Designing a minibinder against a DUF192 domain protein

A phenylalanine on a short helix was the landmark of this site on the DUF192 domain-containing protein from Eubacteriales. Leucines and basic residues followed it along the helix, and neighboring loops supplied most of the remaining surface.

The target sequence was: MKIIKVQRIITANTFLKRLRGYMFTEKPNIKEVLILEDCSSIHTFNMKFELDVLFLDEDDRVIKVLRGLKRRKIIPTVLDCVKVVEAASPLFSSVEPNECIRFEKND

The starting design, a helical minibinder of 88 residues, was: MEEIRRALRIYQAMINIMYGEDPDVFLENFENDFDDEDEEILQEIIRFFRAIRNGDNGGDGDTKIEFFRLLIKISFQKLRDIIRNELQ

The predicted pose of the binder on its target:
Amino acid sequence: MKIIKVQRIITANTFLKRLRGYMFTEKPNIKEVLILEDCSSIHTFNMKFELDVLFLDEDDRVIKVLRGLKRRKIIPTVLDCVKVVEAASPLFSSVEPNECIRFEKND
Amino acid sequence: MEEIRRALRIYQAMINIMYGEDPDVFLENFENDFDDEDEEILQEIIRFFRAIRNGDNGGDGDTKIEFFRLLIKISFQKLRDIIRNELQ
Repeated sequence: MKIIKVQRIITANTFLKRLRGYMFTEKPNIKEVLILEDCSSIHTFNMKFELDVLFLDEDDRVIKVLRGLKRRKIIPTVLDCVKVVEAASPLFSSVEPNECIRFEKND
Repeated sequence: MEEIRRALRIYQAMINIMYGEDPDVFLENFENDFDDEDEEILQEIIRFFRAIRNGDNGGDGDTKIEFFRLLIKISFQKLRDIIRNELQ
């Protein structure tokens, strides 16, 4: 189990929040993750910064990690993925596939 | 079920806009259905649709028709994810 400590955790639990992701959003100035619940795909259209992305299965195990994902990409559905986590690069630079991940908010 | 119905309405509205419907009709159909954050997101998407339709290209190379197609595809993928989870 790898614990990643961040300053802010945002949960996208509606269709529109998941569709938006970080679209039209300025790069966070703190360590932040955006957790897309019930999600298996992503896009980077209209992004203002490069993304690190984790695709997690139901056990919070990393199926796929993408680092420095540039603008105007669509990543189609990842098999067995139930949750996607997005962050500004390079937050997930040390995360590897098959690691189990937990996020904890710093005080 | 409520989330699925709402997502389907949004998806259908996006398709209608792609085929020429006025985005303001979309806004009128969804009044009072959203929390404040979702309403803000909806307004951002609508402003983007209006800019594309009026020829105000955002200056980074996306074509109008290709972007509409991709946004519809992305919306369908997200809708499918919701439906899969709700039916379990």

All structures and binding effects here were predicted by a model, and experiments might show something different.

At the start, the binder's first and third helices met the target helix from Phe15 to Arg20, while its fourth ran along the target loop from Asp38 to Phe45. Each candidate was built on the best design so far, called the reference, and compared with it.

The first candidate was E44Q/I82E. Glu44, in the binder's third helix, had formed a salt bridge with target Arg20, and Ile82, in the fourth, had rested against target Phe15 and Arg18. When the pair was introduced, predicted binding weakened. The model could not place this candidate reliably, though a carboxylate beside an aromatic ring was a plausible liability.

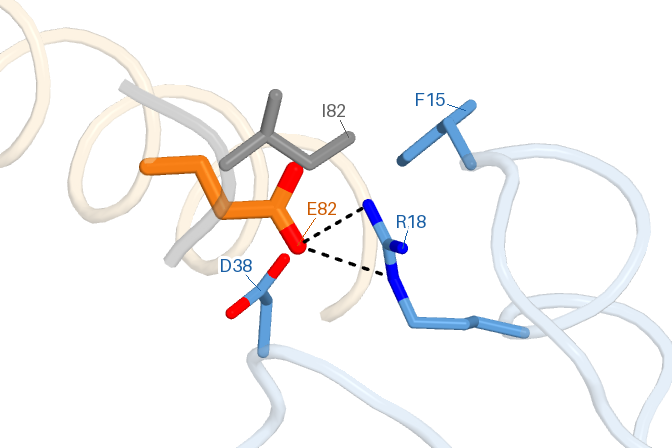
I82E is shown with the old side chain in gray, the new one in orange, and target Phe15, Arg18 and Asp38 in blue. These views use one predicted model apiece and draw its polar contacts as dashes; the description keeps to bonds found in a majority of the models.

I41A/I82V shortened that same isoleucine along with binder Ile41, which had lain against target Leu16, Lys17 and Arg20. Frankly, the prediction looked like a large step backward. No dependable pose emerged, but trimming both side chains may have left the target helix poorly covered.

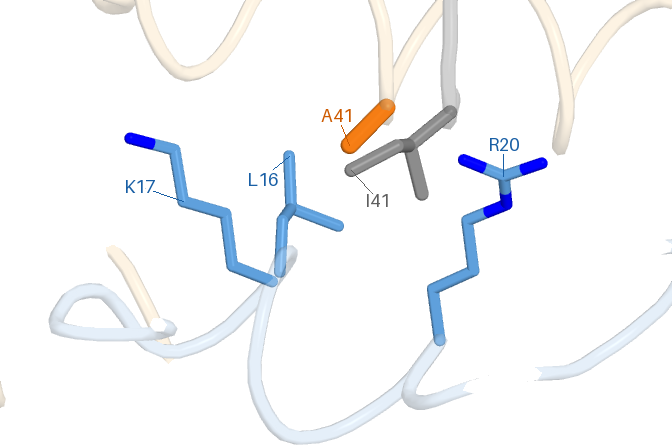
I41A is shown with target Leu16, Lys17 and Arg20.

D38L/D62Q replaced two binder aspartates. Asp38, in the third helix, had hydrogen-bonded to target Thr14, touched Leu16 and paired with Lys17, whereas the loop residue Asp62 had no lasting partner. Predicted affinity fell far below the reference. The new geometry was uncertain, but leucine could supply neither the hydrogen bond nor the charge, which may have mattered.

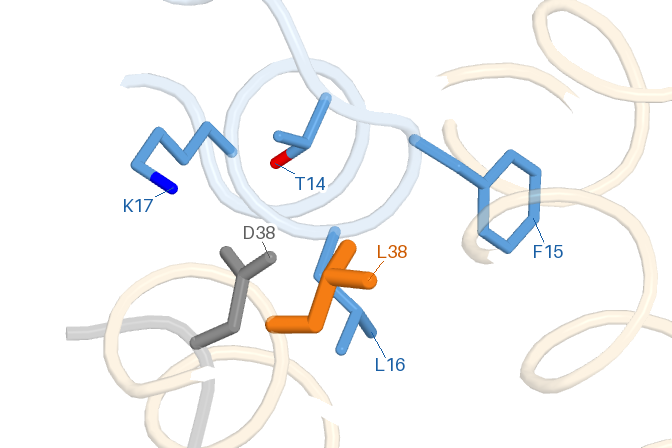
D38L is laid onto the earlier design's pose, beside target Thr14, Phe15, Leu16 and Lys17.

D81W/I82E changed neighbors in the fourth helix. Binder Asp81 had sat against target Cys39 and Ser40, hydrogen-bonding to the serine's backbone, while Ile82 covered target Phe15 and Arg18. With these replacements included, the binder was expected to underperform the reference. It found no convincing pose, and either bulk against the loop or charge near the phenylalanine could have been responsible.

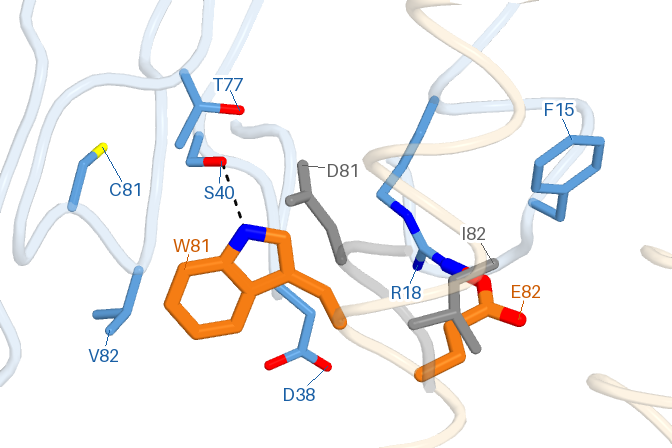
D81W/I82E is shown with target residues including Phe15, Arg18, Asp38, Ser40 and Thr77.

E37K/D38E altered two acidic residues of the third helix, both in contact with target Lys17, the second also with Thr14 and Leu16. One would expect this candidate, from the modelling, to bind far more weakly. Its contacts were unresolved. A lysine could have repelled target Lys17, and the longer glutamate might have kept the charge while spoiling the hydrogen-bond geometry.

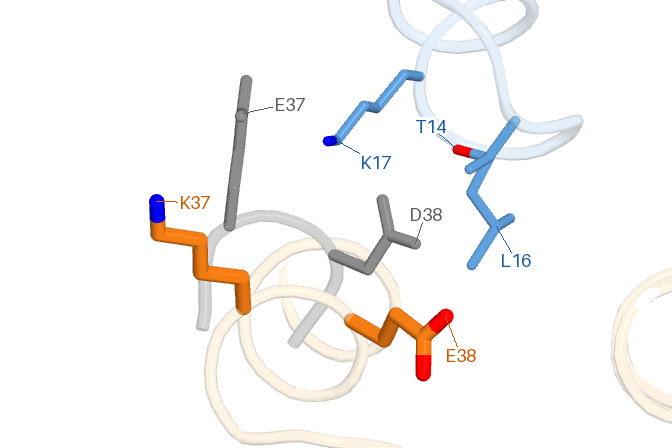
E37K/D38E is shown with target Thr14, Leu16 and Lys17.

A7I/D62N enlarged binder Ala7, which had faced target Phe15 from the first helix, and neutralized the unengaged Asp62. When both were introduced, computed binding weakened sharply. There was no trustworthy structure to inspect, but a branched side chain may have been too large for the space beside the ring.

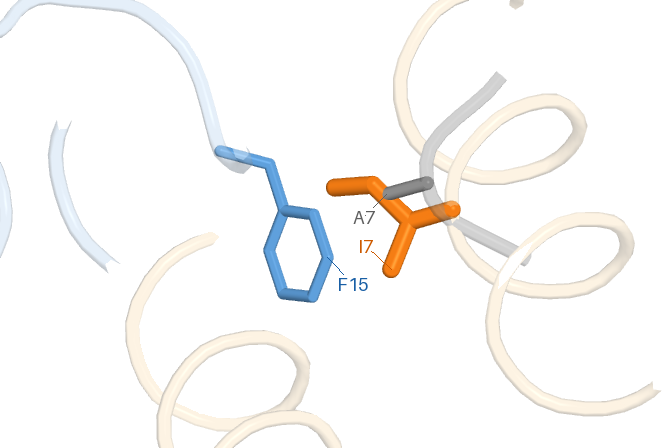
A7I is shown with target Phe15.

F67Y/I82V gave a hydroxyl to binder Phe67, which had met target Phe45 from the fourth helix, and shortened Ile82 beside target Phe15 and Arg18. In all honesty, the prediction looked like a wash, and the starting design remained the reference. Tyr67 kept target Phe45 and added packing and a hydrogen bond with Arg72. Val82 held target Phe15 but lost Arg18, and binder Asp81 gained a hydrogen bond to target Ser40. Gains and losses may have cancelled. The tolerance of valine here also cast suspicion on I41A in the earlier pairing.

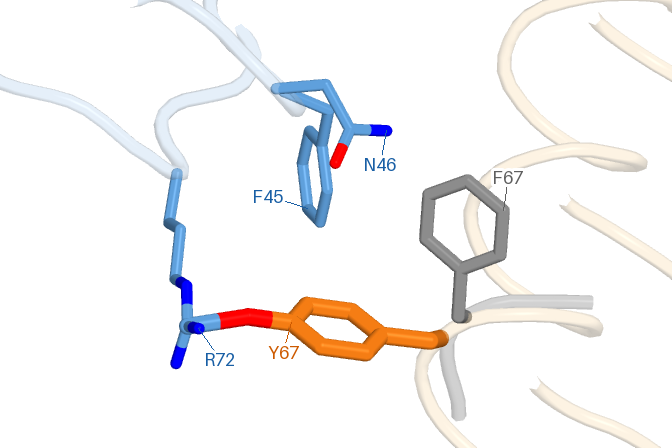
F67Y is shown with target Phe45, Asn46 and Arg72.

I41V/S75P trimmed binder Ile41, the partner of target Leu16, Lys17 and Arg20, and replaced Ser75, which had only grazed target Phe15 and Leu19. The affinity forecast was a steep decline, with no settled pose. Proline probably disturbed the fourth helix, although reduced packing at position 41 could also have contributed.

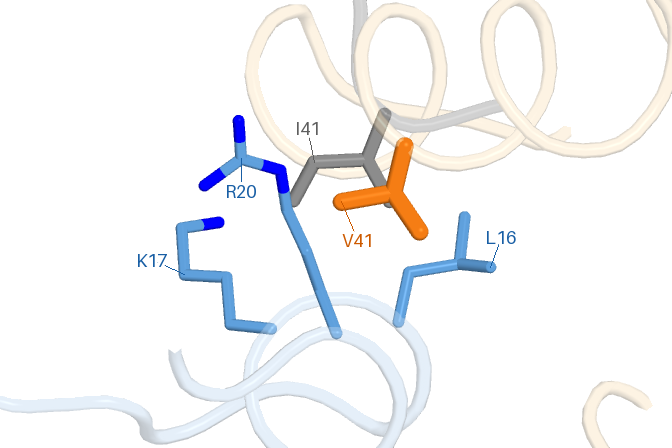
I41V is superimposed on the earlier design's pose, with target Leu16, Lys17 and Arg20.

In I10L/E37R, the first-helix residue Ile10 had leaned on target Phe15 and Leu16, and binder Glu37 on target Lys17. As long as it carried this pair, the binder was predicted to fall far short of the reference. Its placement was unclear. As with E37K, positive charge near a basic target helix was a reasonable suspect, but leucine's different branching could not be excluded.

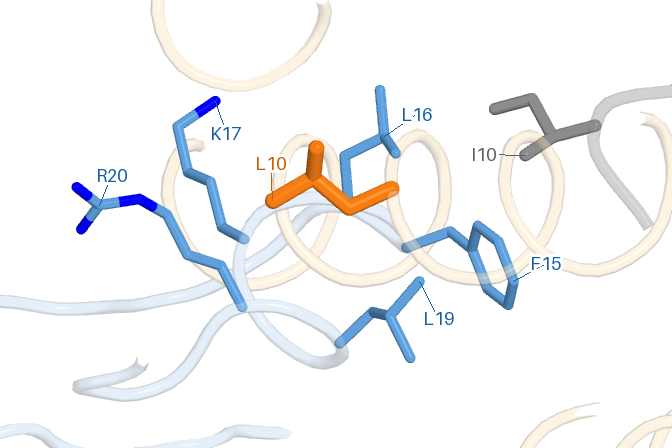
I10L is laid onto the earlier design's pose, near target Phe15, Leu16, Lys17, Leu19 and Arg20.

E37D/K78R preserved both charges. Binder Glu37 had touched target Lys17, while Lys78, in the fourth helix, had threaded among target Phe15, Arg18, Leu19 and Cys39 to hydrogen-bond with the Ser41 backbone. The model led one to expect weaker binding. Without a reliable pose, I could only infer that shape mattered: arginine ends in a broader group than lysine, and aspartate has less reach than glutamate.

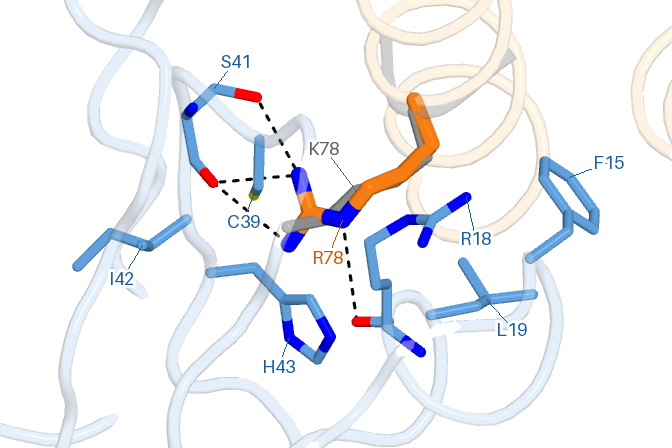
K78R is shown among target residues including Phe15, Arg18, Leu19, Cys39 and Ser41.

D35K/R84M replaced binder Asp35, a loop residue salt-bridged to target Lys17, and Arg84, which had brushed target Ser40 and Thr77 from the fourth helix. When these went in, predicted binding weakened. The complex was poorly defined, but turning an attraction to Lys17 into a repulsion offered a likely explanation.

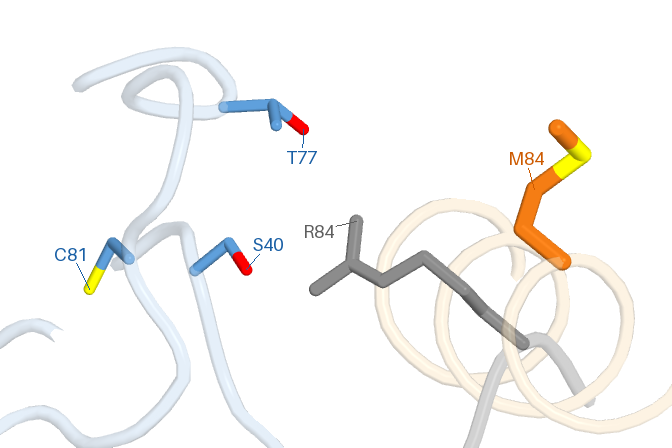
R84M is overlaid on the earlier design's pose, with target Ser40, Thr77 and Cys81.

T63E/L70E added two glutamates to the binder. Thr63, in the loop before the fourth helix, had made no consistent contact, and Leu70, within that helix, had rested on target Phe45. Honestly, this looked like a large improvement in predicted binding, and it became the reference. Glu63 formed a salt bridge with target Arg71, lay against Arg72 and hydrogen-bonded to the Asn46 backbone, while Glu70 met target Ile74. Nearby, binder Glu66 reached target Phe45 and binder Phe67 gained target Met23 and His43, although the binder's own Ile74 lost target Leu19. Acidic character beside the target's arginines probably supplied a new anchor, but neither replacement was tested alone.

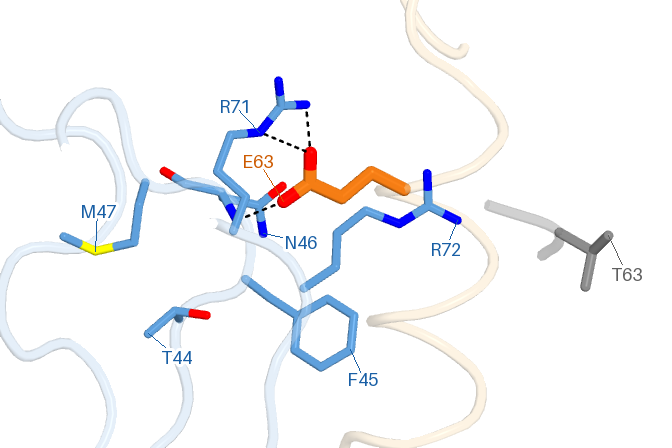
T63E is shown with the old binder laid onto the new pose, near target Phe45, Asn46, Arg71 and Arg72.

S75V/D81P changed two fourth-helix residues. Ser75 had skimmed target Phe15 and Leu19, and Asp81 had touched target Cys39 and hydrogen-bonded to Ser40 and Ser41. Computed affinity dropped far below the new reference, and no credible pose was found. Proline could have both distorted the helix and removed those hydrogen bonds, leaving valine's share unknown.

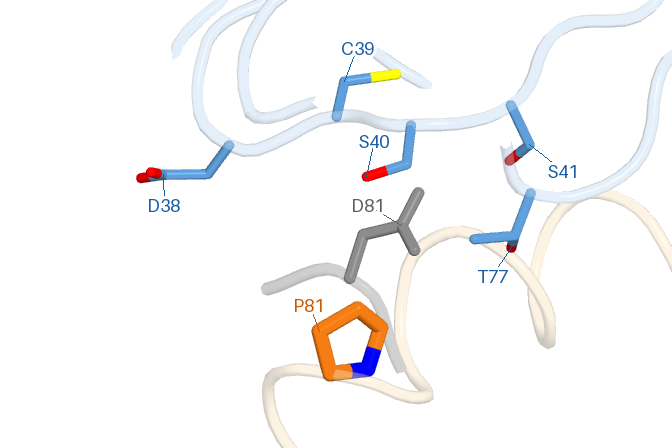
D81P is laid onto the earlier design's pose, beside target Asp38, Cys39, Ser40, Ser41 and Thr77.

L71F/Q77L involved two lightly engaged residues of the same helix, Leu71 near target Leu19 and Gln77 near target Ser41, Ile74 and Pro76. With this pair included, the binder was predicted to outbind the reference, so both were carried forward. Phe71 now packed against target Leu19 and Leu77 against Ser41, while binder Tyr11 and Met14 picked up target Phe15. The nonpolar replacements seemed together to have filled out a loose part of the interface.

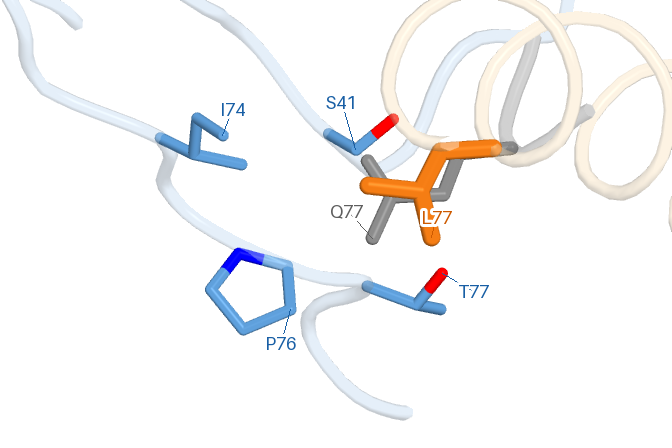
Q77L is shown with target Ser41, Ile74, Pro76 and Thr77.

E44Q/F48W lay in the third helix, where Glu44 had paired with target Arg20 and Phe48 had touched target Phe24. One would expect this candidate to bind more tightly, according to the model, and it became the reference. Gln44 held target Arg20 by a hydrogen bond and also met Phe24, while Trp48 spread across target Met23, Phe24 and Asn46. In the binder loop, the Asp60 backbone bonded to target Arg72, and Asp62 took over from Glu63 in bonding to the target's Asn46 backbone. Binder Tyr11 and Met14 lost their contacts with target Phe15. The broader indole plausibly helped, though its effect could not be separated from the glutamine's.

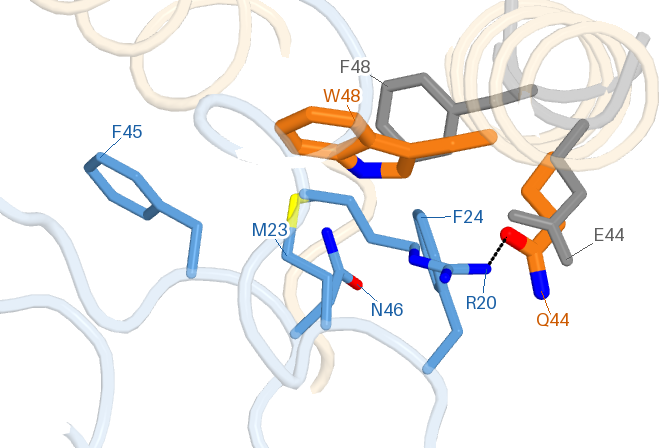
E44Q/F48W is shown with target Arg20, Met23, Phe24, Phe45 and Asn46.

M14L/I74F replaced binder Met14, in faint contact with target Leu19 from the first helix, and binder Ile74, seated on target Ile42 and His43 from the fourth. When the two were introduced, modelled binding weakened. Leu14 had no stable partner, while Phe74 kept the old contacts and added target Leu19, Ser41 and Ile74. However, binder Glu70 lost target Ile74, Leu77 lost target Pro76, and Lys78 lost its hydrogen bond to the target's Arg18 backbone. The larger ring may have won its contacts by pushing its helical neighbors away.

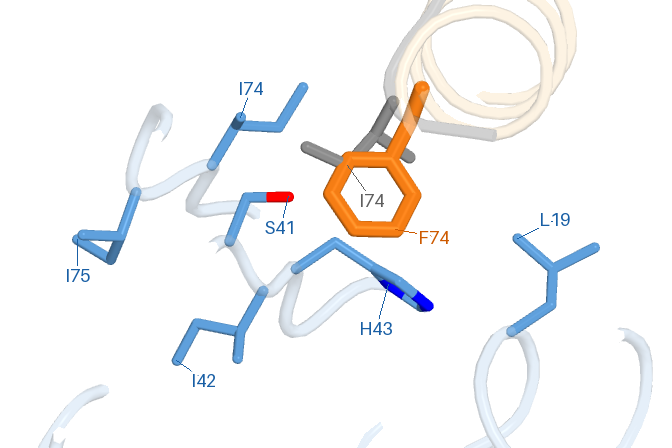
I74F is shown with target Leu19, Ser41, Ile42, His43, Ile74 and Ile75.

The best design therefore carried E44Q/F48W/T63E/L70E/L71F/Q77L. It had a confidently modelled interface and was predicted to bind far better than the start.

Its sequence was: MEEIRRALRIYQAMINIMYGEDPDVFLENFENDFDDEDEEILQQIIRWFRAIRNGDNGGDGDEKIEFFREFIKISFLKLRDIIRNELQ

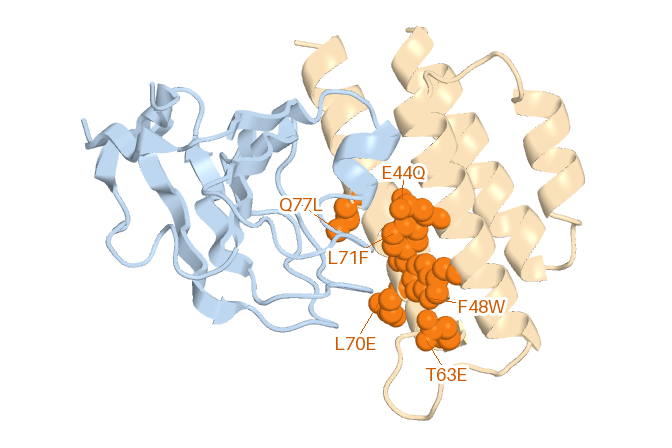
The whole final complex is shown with the target in pale blue, the binder in pale orange, and side chains that differ from the start as orange spheres.

Taken together, the predictions favored a close nonpolar fit around target Phe15 and Leu16, supplied by binder Ala7, Ile10, Ile41 and Ile82, with the acidic binder residues Asp35, Glu37 and Asp38 facing target Lys17. Along the fourth helix, they favored Phe71 against target Leu19, aliphatic side chains at binder positions 74 and 77, and Lys78 and Asp81 hydrogen-bonding to the target backbone. At the other end of the site, they preferred binder Gln44 with a broad aromatic at position 48 over target Met23 and Phe24, and glutamates at binder positions 63 and 70. The acidic binder loop faced target Arg71 and Arg72, although its final contacts came from Asp60, Gly61 and Asp62.

Because replacements came in pairs, the cautions remained inferences. The predictions argued against proline in the fourth helix and positive charge near target Lys17. They also discouraged, on the binder, a smaller side chain at position 41, glutamate at 82, substitutes for Asp38 or Lys78, and added bulk at 7, 74 or 81.